# Mutations at the interface between a nanobody and toxin YoeB

The starting design is a 114-residue nanobody modelled against the bacterial toxin YoeB, which it meets mainly through its CDR2 loop.

Target sequence: MITILKSSRYQKERDKFAKGDTKRGNALIKTLQKFSKNPAYPSLNLEKLGGTKLWTIRIDKGNRLFFSWIDDNTIILVDIGKHDKYRKY

Starting nanobody sequence: QVQLVESGGGLVQAGGSLRLSCAASGSNVSEQNIGWYRQAPGKQRELVAAILFTGDLYYADSVKGRFTLSRDNAKNTVYLQMNSLKPEDTAVYYCNVLDDRLYWGQGTQVTVSS

Computed backbone of the complex, before any changes:
């Protein structure tokens, strides 16, 4: 089971992401539950951003979670938002 | 490979402040995910704060608002500013690279007296 830590940026961006949108909030919770049980779950589409220490997983069609591993069983969430955010990294 | 050396520990009264230093060599701190860990006698080592290569910060709930991480790229050093110290903060403090913990240094002892 993977332990999920949260950066200050992630928390700020999560609040924006889910503000007034129960559907997004639920999708995020489900995504994190899946990841914690099995990071390799196919619907998560786990990817490493080449040349960086960042990884991504899919929340829904347009949205991703961005994170780094801190050990074999722990991650830090860095950012959340639209797929094209990868360009800033 | 990066090598990290901790310093800045000491004895301080509750409510006091200390600044720990994590001096790096062999690689730039700006390219690494660096974390501060602490370990009290009889307890497991815990991550208390981290600064990612992106500049993003993490703080454990027990230290939020009291501890501040910063990075000085010119000195290749990460600092942990510890304010409002409590006896519960007493521990050996270590810095290390996240997700590549091959070696732990000697650490730096922080002792907070009541």
């Amino acid at each position: 089971m993977i332990t999920i830590l949260k950066s200050s940026r992630y928390q700020k961006e999560r609040d924006k992401f889910a503000k007034g949108d129960t559907k997004r909030g639920n999708a995020l919770i489900k995504t994190l539950q899946k990841f914690s049980k099995n990071p390799a779950y196919p619907s998560l589409n786990l990817e490493k951003l080449g040349g960086t220490k960042l990884w991504t997983i899919r929340i829904d069609k347009g949205n991703r979670l961005f994170f780094s591993w801190i050990d074999d069983n722990t991650i830090i969430l860095v950012d959340i938002g639209k797929h094209d955010k990868y360009r800033k990294y | 490979q990066v090598q990290l050396v901790e310093s800045g520990g000491g004895l301080v009264q509750a409510g006091g402040s200390l600044r720990l230093s994590c001096a790096a060599s062999g690689s730039n701190v700006s390219e690494q995910n660096i974390g501060w860990y602490r370990q009290a006698p009889g307890k497991q080592r815990e991550l208390v704060a981290a600064i990612l290569f992106t500049g993003d910060l993490y703080y454990a709930d027990s230290v939020k608002g009291r501890f501040t991480l910063s990075r000085d790229n010119a000195k290749n050093t990460v600092y942990l500013q510890m304010n409002s110290l409590k006896p519960e903060d007493t521990a050996v403090y270590y810095c290390n690279v996240l997700d590549d913990r091959l070696y732990w240094g000697q650490g730096t002892q922080v002792t907070v007296s009541s």

Residues are numbered sequentially along each chain, without an antibody numbering scheme. Every structure and binding outcome described here is computed; none has been measured.

In CDR2, Leu52 and Tyr58 rest on the target's strand residue Ile76, with Tyr58 also covering Leu5. The binder's Phe53 lies against the target loop formed by Thr52, Lys53 and Leu54, and its Thr54 meets the target's Tyr89. Asp56 of the binder pairs with the target's Arg9 and touches Val78, while Leu57 makes a main-chain hydrogen bond to the target's Ser8. In CDR1, Gln32 hydrogen-bonds to the target's Lys53. In CDR3, Leu98 contacts the target's Ile70, and Arg101 forms a salt bridge with its Asp71.

Each design is made from, and compared with, the best so far, called the reference. Initially this is the starting design.

## 1. N33D

Computationally, the binder carrying N33D binds far less favorably than the reference. Asn33, in CDR1, only grazes the target's Lys53 and Ser68, yet with aspartate the complex has no reliable pose. Such light contacts explain little, although replacing a hydrogen-bond donor with a partly buried charge may be costly.

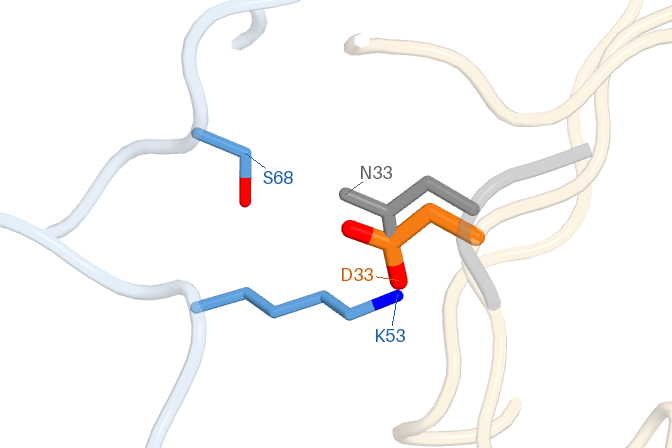
N33D beside the target's Lys53 and Ser68, with the old side chain in gray, the new one in orange and target residues in blue. The close-ups each come from a single predicted structure, whose polar contacts are dashed; the discussion ignores those that don't recur across predictions.

## 2. N28D and Q32D

Together, N28D and Q32D give poorer predicted binding. Position 28 in CDR1 makes no lasting contact in either form, while Asp32 turns the hydrogen bond with the target's Lys53 into a salt bridge. That pairing looks chemically suitable, so the contacts leave the decline unexplained, and neither mutation can be singled out.

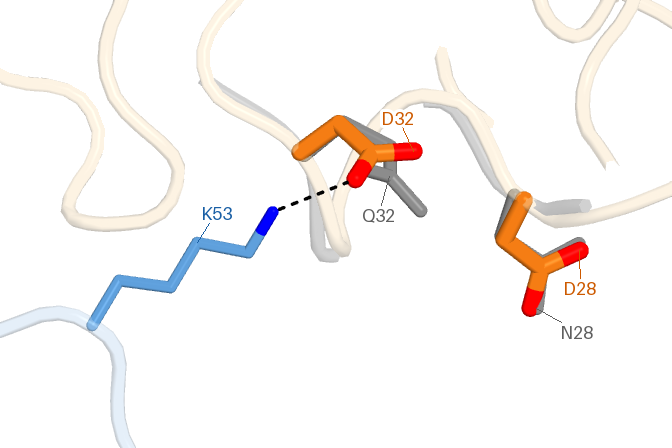
Q32D and N28D, shown with the target's Lys53.

## 3. L98I

For binding to the target, L98I is predicted to be harmful. Isoleucine keeps this CDR3 position against the target's Ile70, but in CDR2, Asp56 loses the target's Val78 and Leu57 its bond to Ser8. Branching closer to the backbone may shift how the whole binder sits.

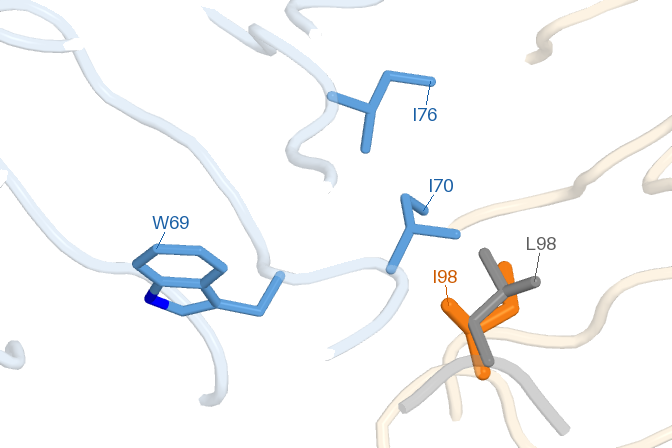
L98I with the target's Trp69, Ile70 and Ile76.

## 4. D56I and L57N

With D56I and L57N, the model points to much worse binding. Ile56 still touches the target's Arg9 but cannot pair with its charge, and the Val78 contact disappears. Asn57 merely brushes the target's Ser7 and Ser8, without the main-chain bond. Losing two neighboring polar links in CDR2 plausibly accounts for the drop.

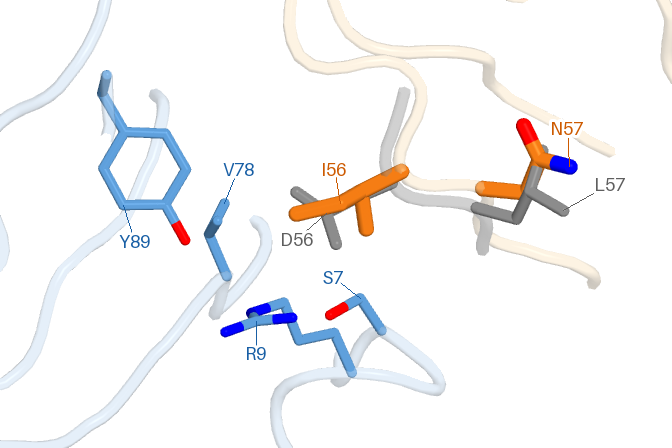
D56I and L57N near the target's Ser7, Arg9 and Val78.

## 5. F53L and T54I

The form with F53L and T54I is expected to grip the target far less tightly. The original CDR2 residues cover the target's Thr52–Leu54 loop and Tyr89, whereas the mutant settles into no dependable pose. An aromatic ring and a hydroxyl are removed together, so this design alone cannot separate their effects.

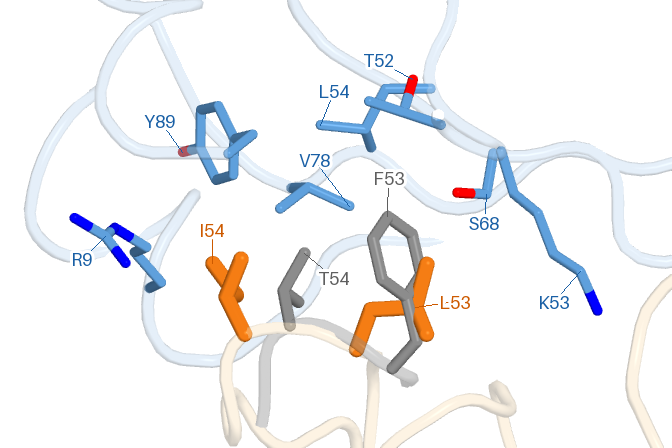
F53L and T54I with the target's Thr52, Lys53, Leu54 and Tyr89.

## 6. F53L

For F53L alone, predicted affinity falls sharply. The pose is again uncertain, so this mutation suffices to disrupt the modelled complex without T54I. Leucine is hydrophobic, but probably lacks the broad, flat face with which phenylalanine spans three residues of the target loop.

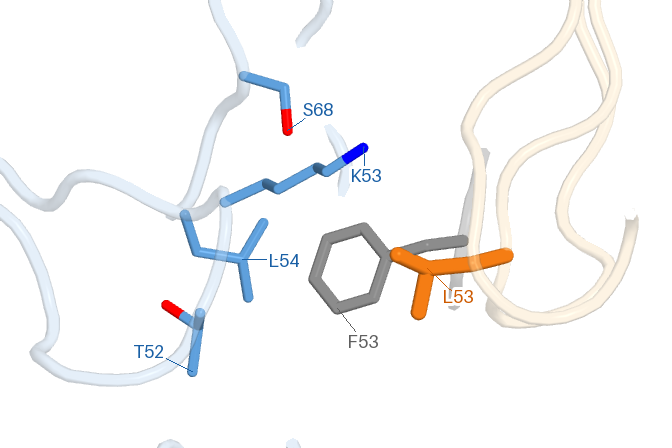
F53L against the target's Thr52, Lys53 and Leu54.

## 7. F53W and Y58R

In the calculations, F53W with Y58R compares very unfavorably with the reference. No convincing pose emerges. Tryptophan may be too large for phenylalanine's place on the target loop, and arginine brings charge to the spot where tyrosine covers the target's nonpolar Leu5 and Ile76. Either could be responsible.

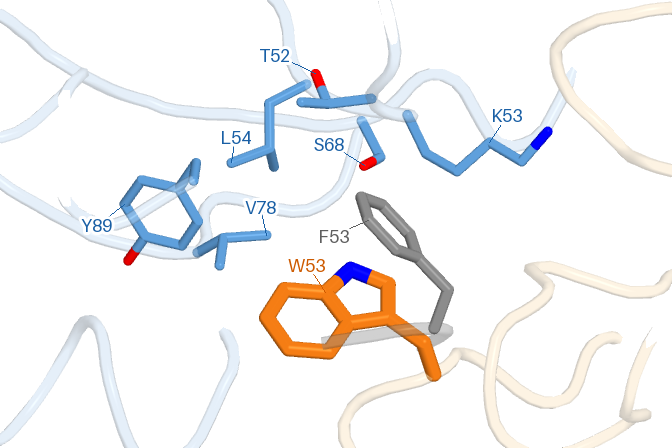
F53W beside the target's Thr52, Lys53 and Leu54.

## 8. D56E and L57I

The predicted result of D56E with L57I is poorer binding. Glu56 contacts the target's Arg9 and Val78, but the salt bridge is gone despite the conserved charge. Ile57 has no steady contact, giving up the bond to the target's Ser8. This stretch of CDR2 seems sensitive to geometry, since one extra methylene can misplace a carboxylate.

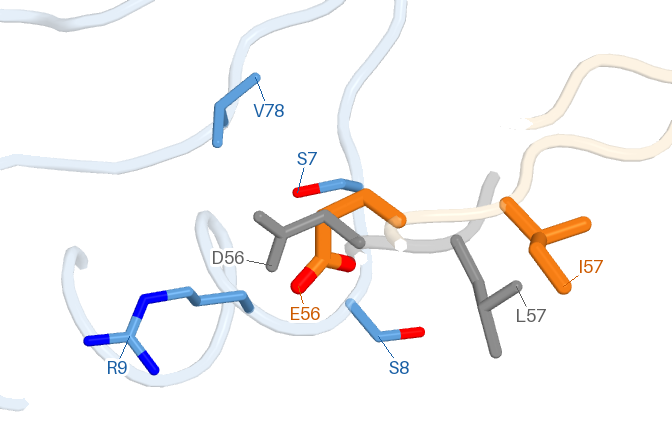
D56E and L57I with the target's Ser7, Ser8, Arg9 and Val78.

## 9. Y58S

Y58S is computed to be very harmful to binding. With serine replacing the ring that covers the target's Leu5 and Ile76, the binder cannot be placed with confidence. Serine retains a hydroxyl but offers almost no nonpolar surface, which suggests that tyrosine matters for its ring.

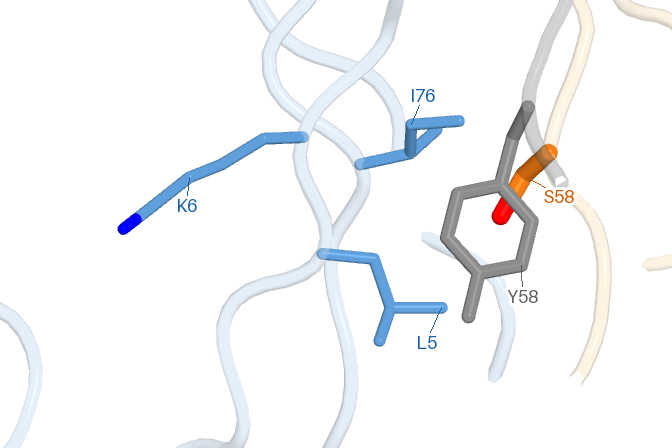
Y58S with the target's Leu5, Lys6 and Ile76.

## 10. Y58V

Y58V likely binds worse, according to the model. Valine reaches the target's Ile76 but not Leu5. The rest of CDR2 readjusts: Thr54 gains a hydrogen bond to the target's Arg9, Asp56 trades Val78 for Ser7, and Leu57 loses its bond to Ser8. The penalty is smaller than for serine, consistent with a small hydrophobic group doing part of the ring's work.

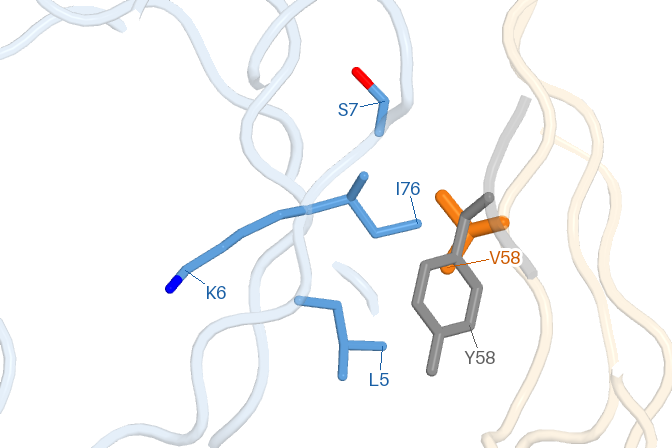
Y58V with the target's Leu5, Ser7 and Ile76.

## 11. D56I and Y58W

The form carrying D56I and Y58W holds the target less tightly in the prediction. Trp58 preserves contact with the target's Leu5 and Ile76, and Ile56 with Arg9 and Val78. However, the salt bridge and Leu57's main-chain bond both vanish. Nonpolar contact apparently cannot replace them, though tryptophan's own effect is not isolated.

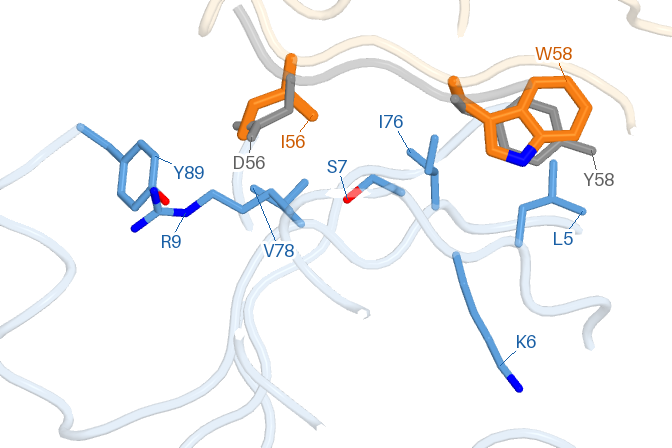
D56I and Y58W with the target's Leu5, Arg9, Ile76 and Val78.

## 12. D56Y

For the D56Y variant, modelled affinity falls relative to the reference. Tyrosine keeps contact with the target's Arg9 and Val78, and also packs against and hydrogen-bonds to Tyr89. Like the other replacements at this position, it loses the salt bridge, suggesting that the charge pair is worth more than a wider footprint.

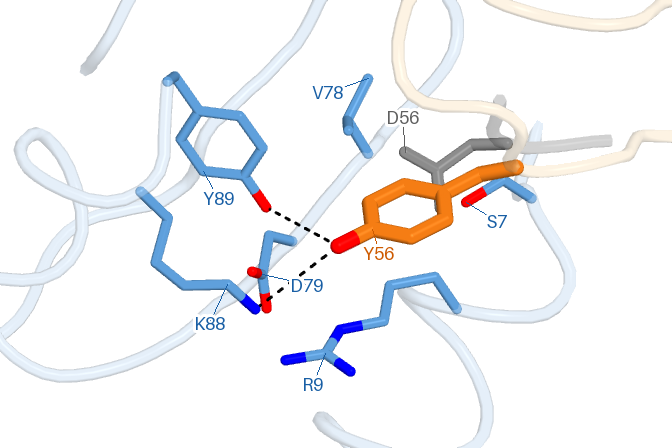
D56Y among the target's Arg9, Val78 and Tyr89.

## 13. A50G and L52F

Computationally, the binder with A50G and L52F binds much less favorably. In the reference, Ala50 skims the target's Ile76 and Leu52 rests on it; the mutant has no reliable pose. Glycine could loosen CDR2, or phenylalanine could crowd the target's strand.

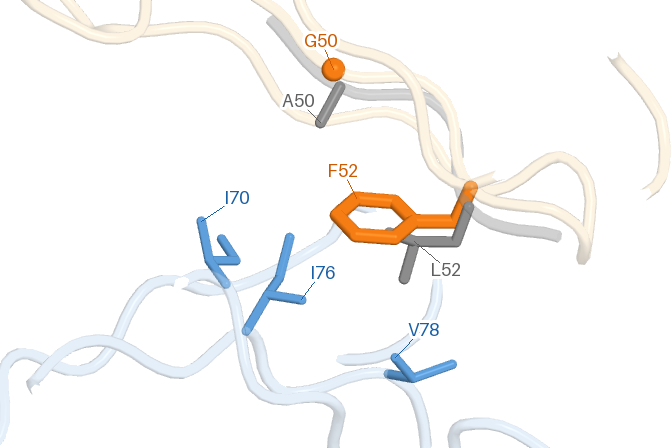
A50G and L52F near the target's Ile70, Ile76 and Val78.

## 14. L52F and Y58T

The prediction for L52F with Y58T is far poorer binding. Both CDR2 residues that rest on the target's Ile76 are altered, and the pose becomes uncertain. Given the results with serine and valine, shrinking position 58 could be enough, so the cost of Phe52 remains unresolved.

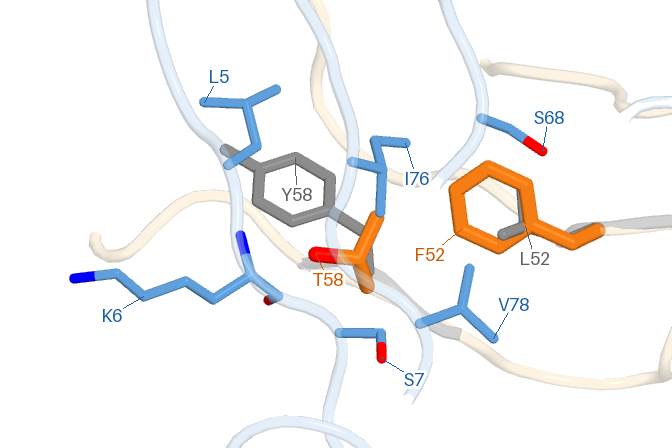
L52F and Y58T, with the variant laid onto the earlier design's pose, near the target's Leu5, Ile76 and Val78.

## 15. Q32D and D100R

For predicted binding, Q32D with D100R is strongly beneficial. Asp32 forms a salt bridge with the target's Lys53. In CDR3, where Asp100 has no steady partner, Arg100 lies against the target's Trp69 and makes a main-chain hydrogen bond with Asp72. The binder's Leu102 gains contact with the target's Asp71, while Asp56 loses Val78.

Exchanging an acid for a base plausibly suits the target's acidic Asp71–Asp72 edge. Neither mutation is tested alone, however, and the same Asp32 salt bridge appears in the less favorable design 2. Both mutations are carried forward in the new reference.

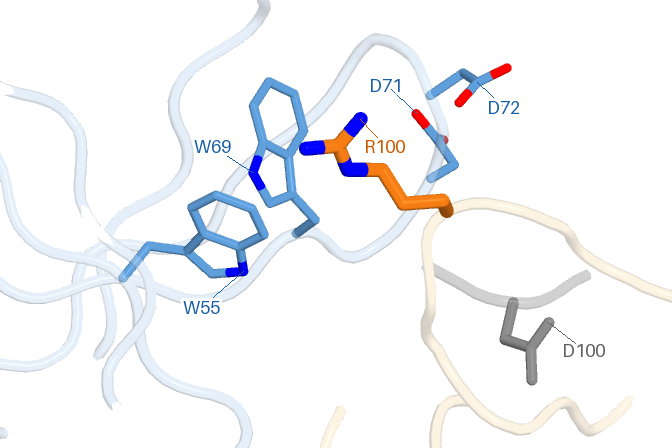
D100R with the target's Trp69, Asp71 and Asp72, the old binder laid onto the new pose.

## 16. L98I

On the new reference, L98I is expected to give much worse binding. Contact with the target's Ile70 persists, but Arg100 loses its bond to the target's Asp72 and Leu102 its contact with Asp71. As in design 3, the losses occur elsewhere, suggesting that leucine's shape helps position the surrounding interface.

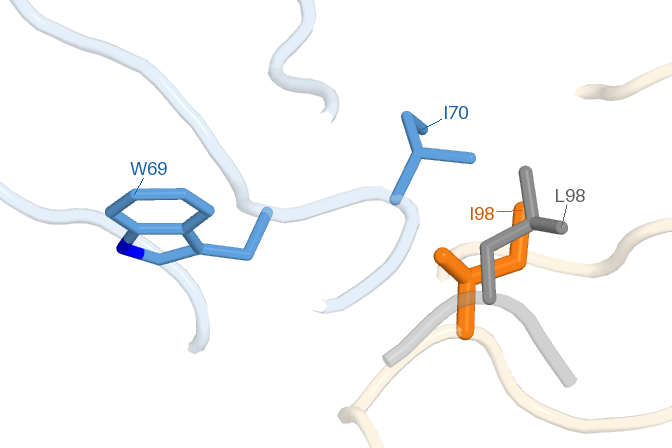
L98I with the target's Trp69 and Ile70.

## 17. E31D

The E31D form is predicted to grip the target about as tightly as the reference. Either acid at this CDR1 position makes only glancing contact with the target's Lys53, so shortening it probably changes little. The reference keeps Glu31.

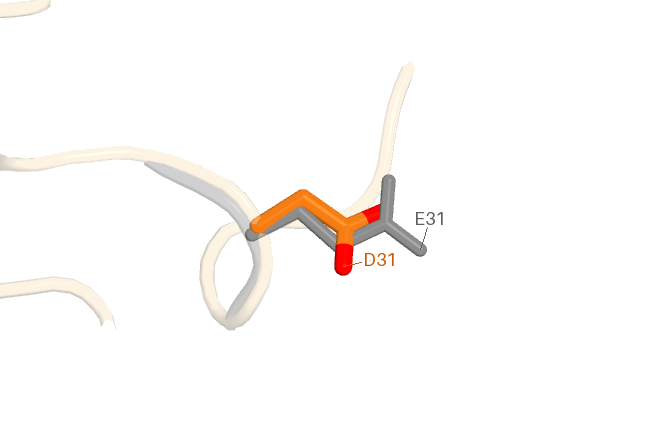
E31D, with no target residue close enough to be drawn.

## 18. D99K

For the D99K variant, predicted affinity rises greatly. Asp99, in CDR3, makes a main-chain hydrogen bond with the target's Asp71; Lys99 lacks it and sits near the like-charged Lys53 of the target. Arg100 also loses its contacts with the target's Trp69 and Asp72.

The gains lie elsewhere. The binder's Asp32 now packs against Lys53, its Asn33 hydrogen-bonds to the backbone of Trp69, and its framework residue Tyr37 hydrogen-bonds to Asp71. Removing an acid near the target's Asp71 may relieve repulsion and let the binder reseat, although lysine's own contacts do not explain the improvement. D99K is retained.

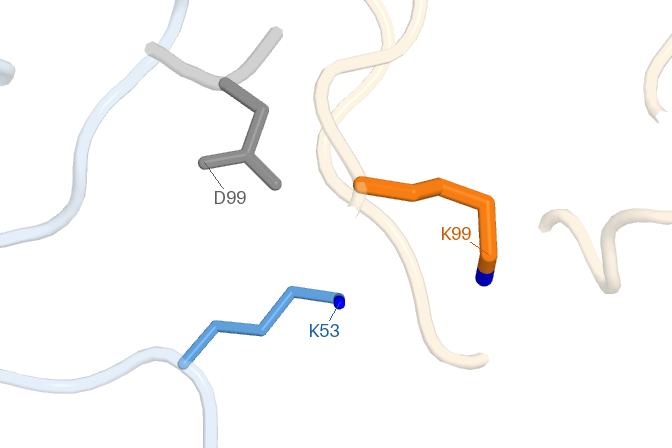
D99K near the target's Lys53, the old binder laid onto the new pose.

## The resulting design

The best design overall carries Q32D, D99K and D100R. It is predicted to bind far better than the starting nanobody, with a confidently modelled interface.

Final nanobody sequence: QVQLVESGGGLVQAGGSLRLSCAASGSNVSEDNIGWYRQAPGKQRELVAAILFTGDLYYADSVKGRFTLSRDNAKNTVYLQMNSLKPEDTAVYYCNVLKRRLYWGQGTQVTVSS

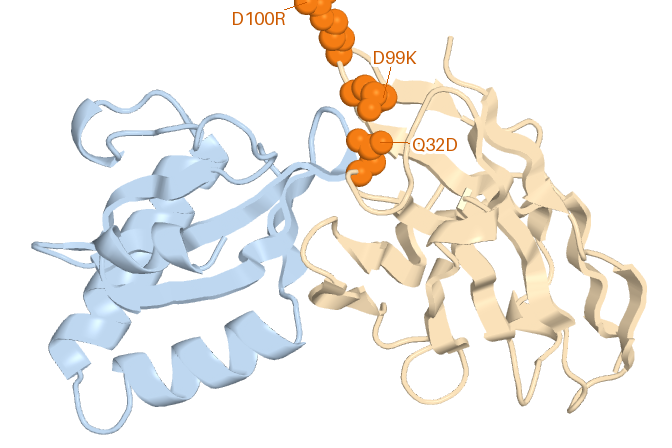
The final complex, with the target in pale blue, the binder in pale orange and side chains that differ from the start as orange spheres.

## What YoeB favors in a binder

The predictions favor keeping the nonpolar core of CDR2: Phe53 on the target's Thr52–Leu54 loop, a ring such as Tyr58 across its Leu5 and Ile76, and Leu52 beside Ile76, though Leu52 is never changed alone. The short acid Asp56 is preferred opposite the target's Arg9.

Along the target's Ser68–Asp71 strand, the final model uses leucine at binder position 98, contacts from Ala50 and Leu102, and hydrogen bonds from the neutral Asn33, Tyr37 and Asn96. Asp32 pairs with the target's Lys53, and the favored CDR3 has basic residues at 99 and 100 in place of acids.

The predictions argue against an acid at binder position 33, leucine at 53, small side chains at 58, isoleucine at 98, and trading the Asp56 salt bridge for extra bulk.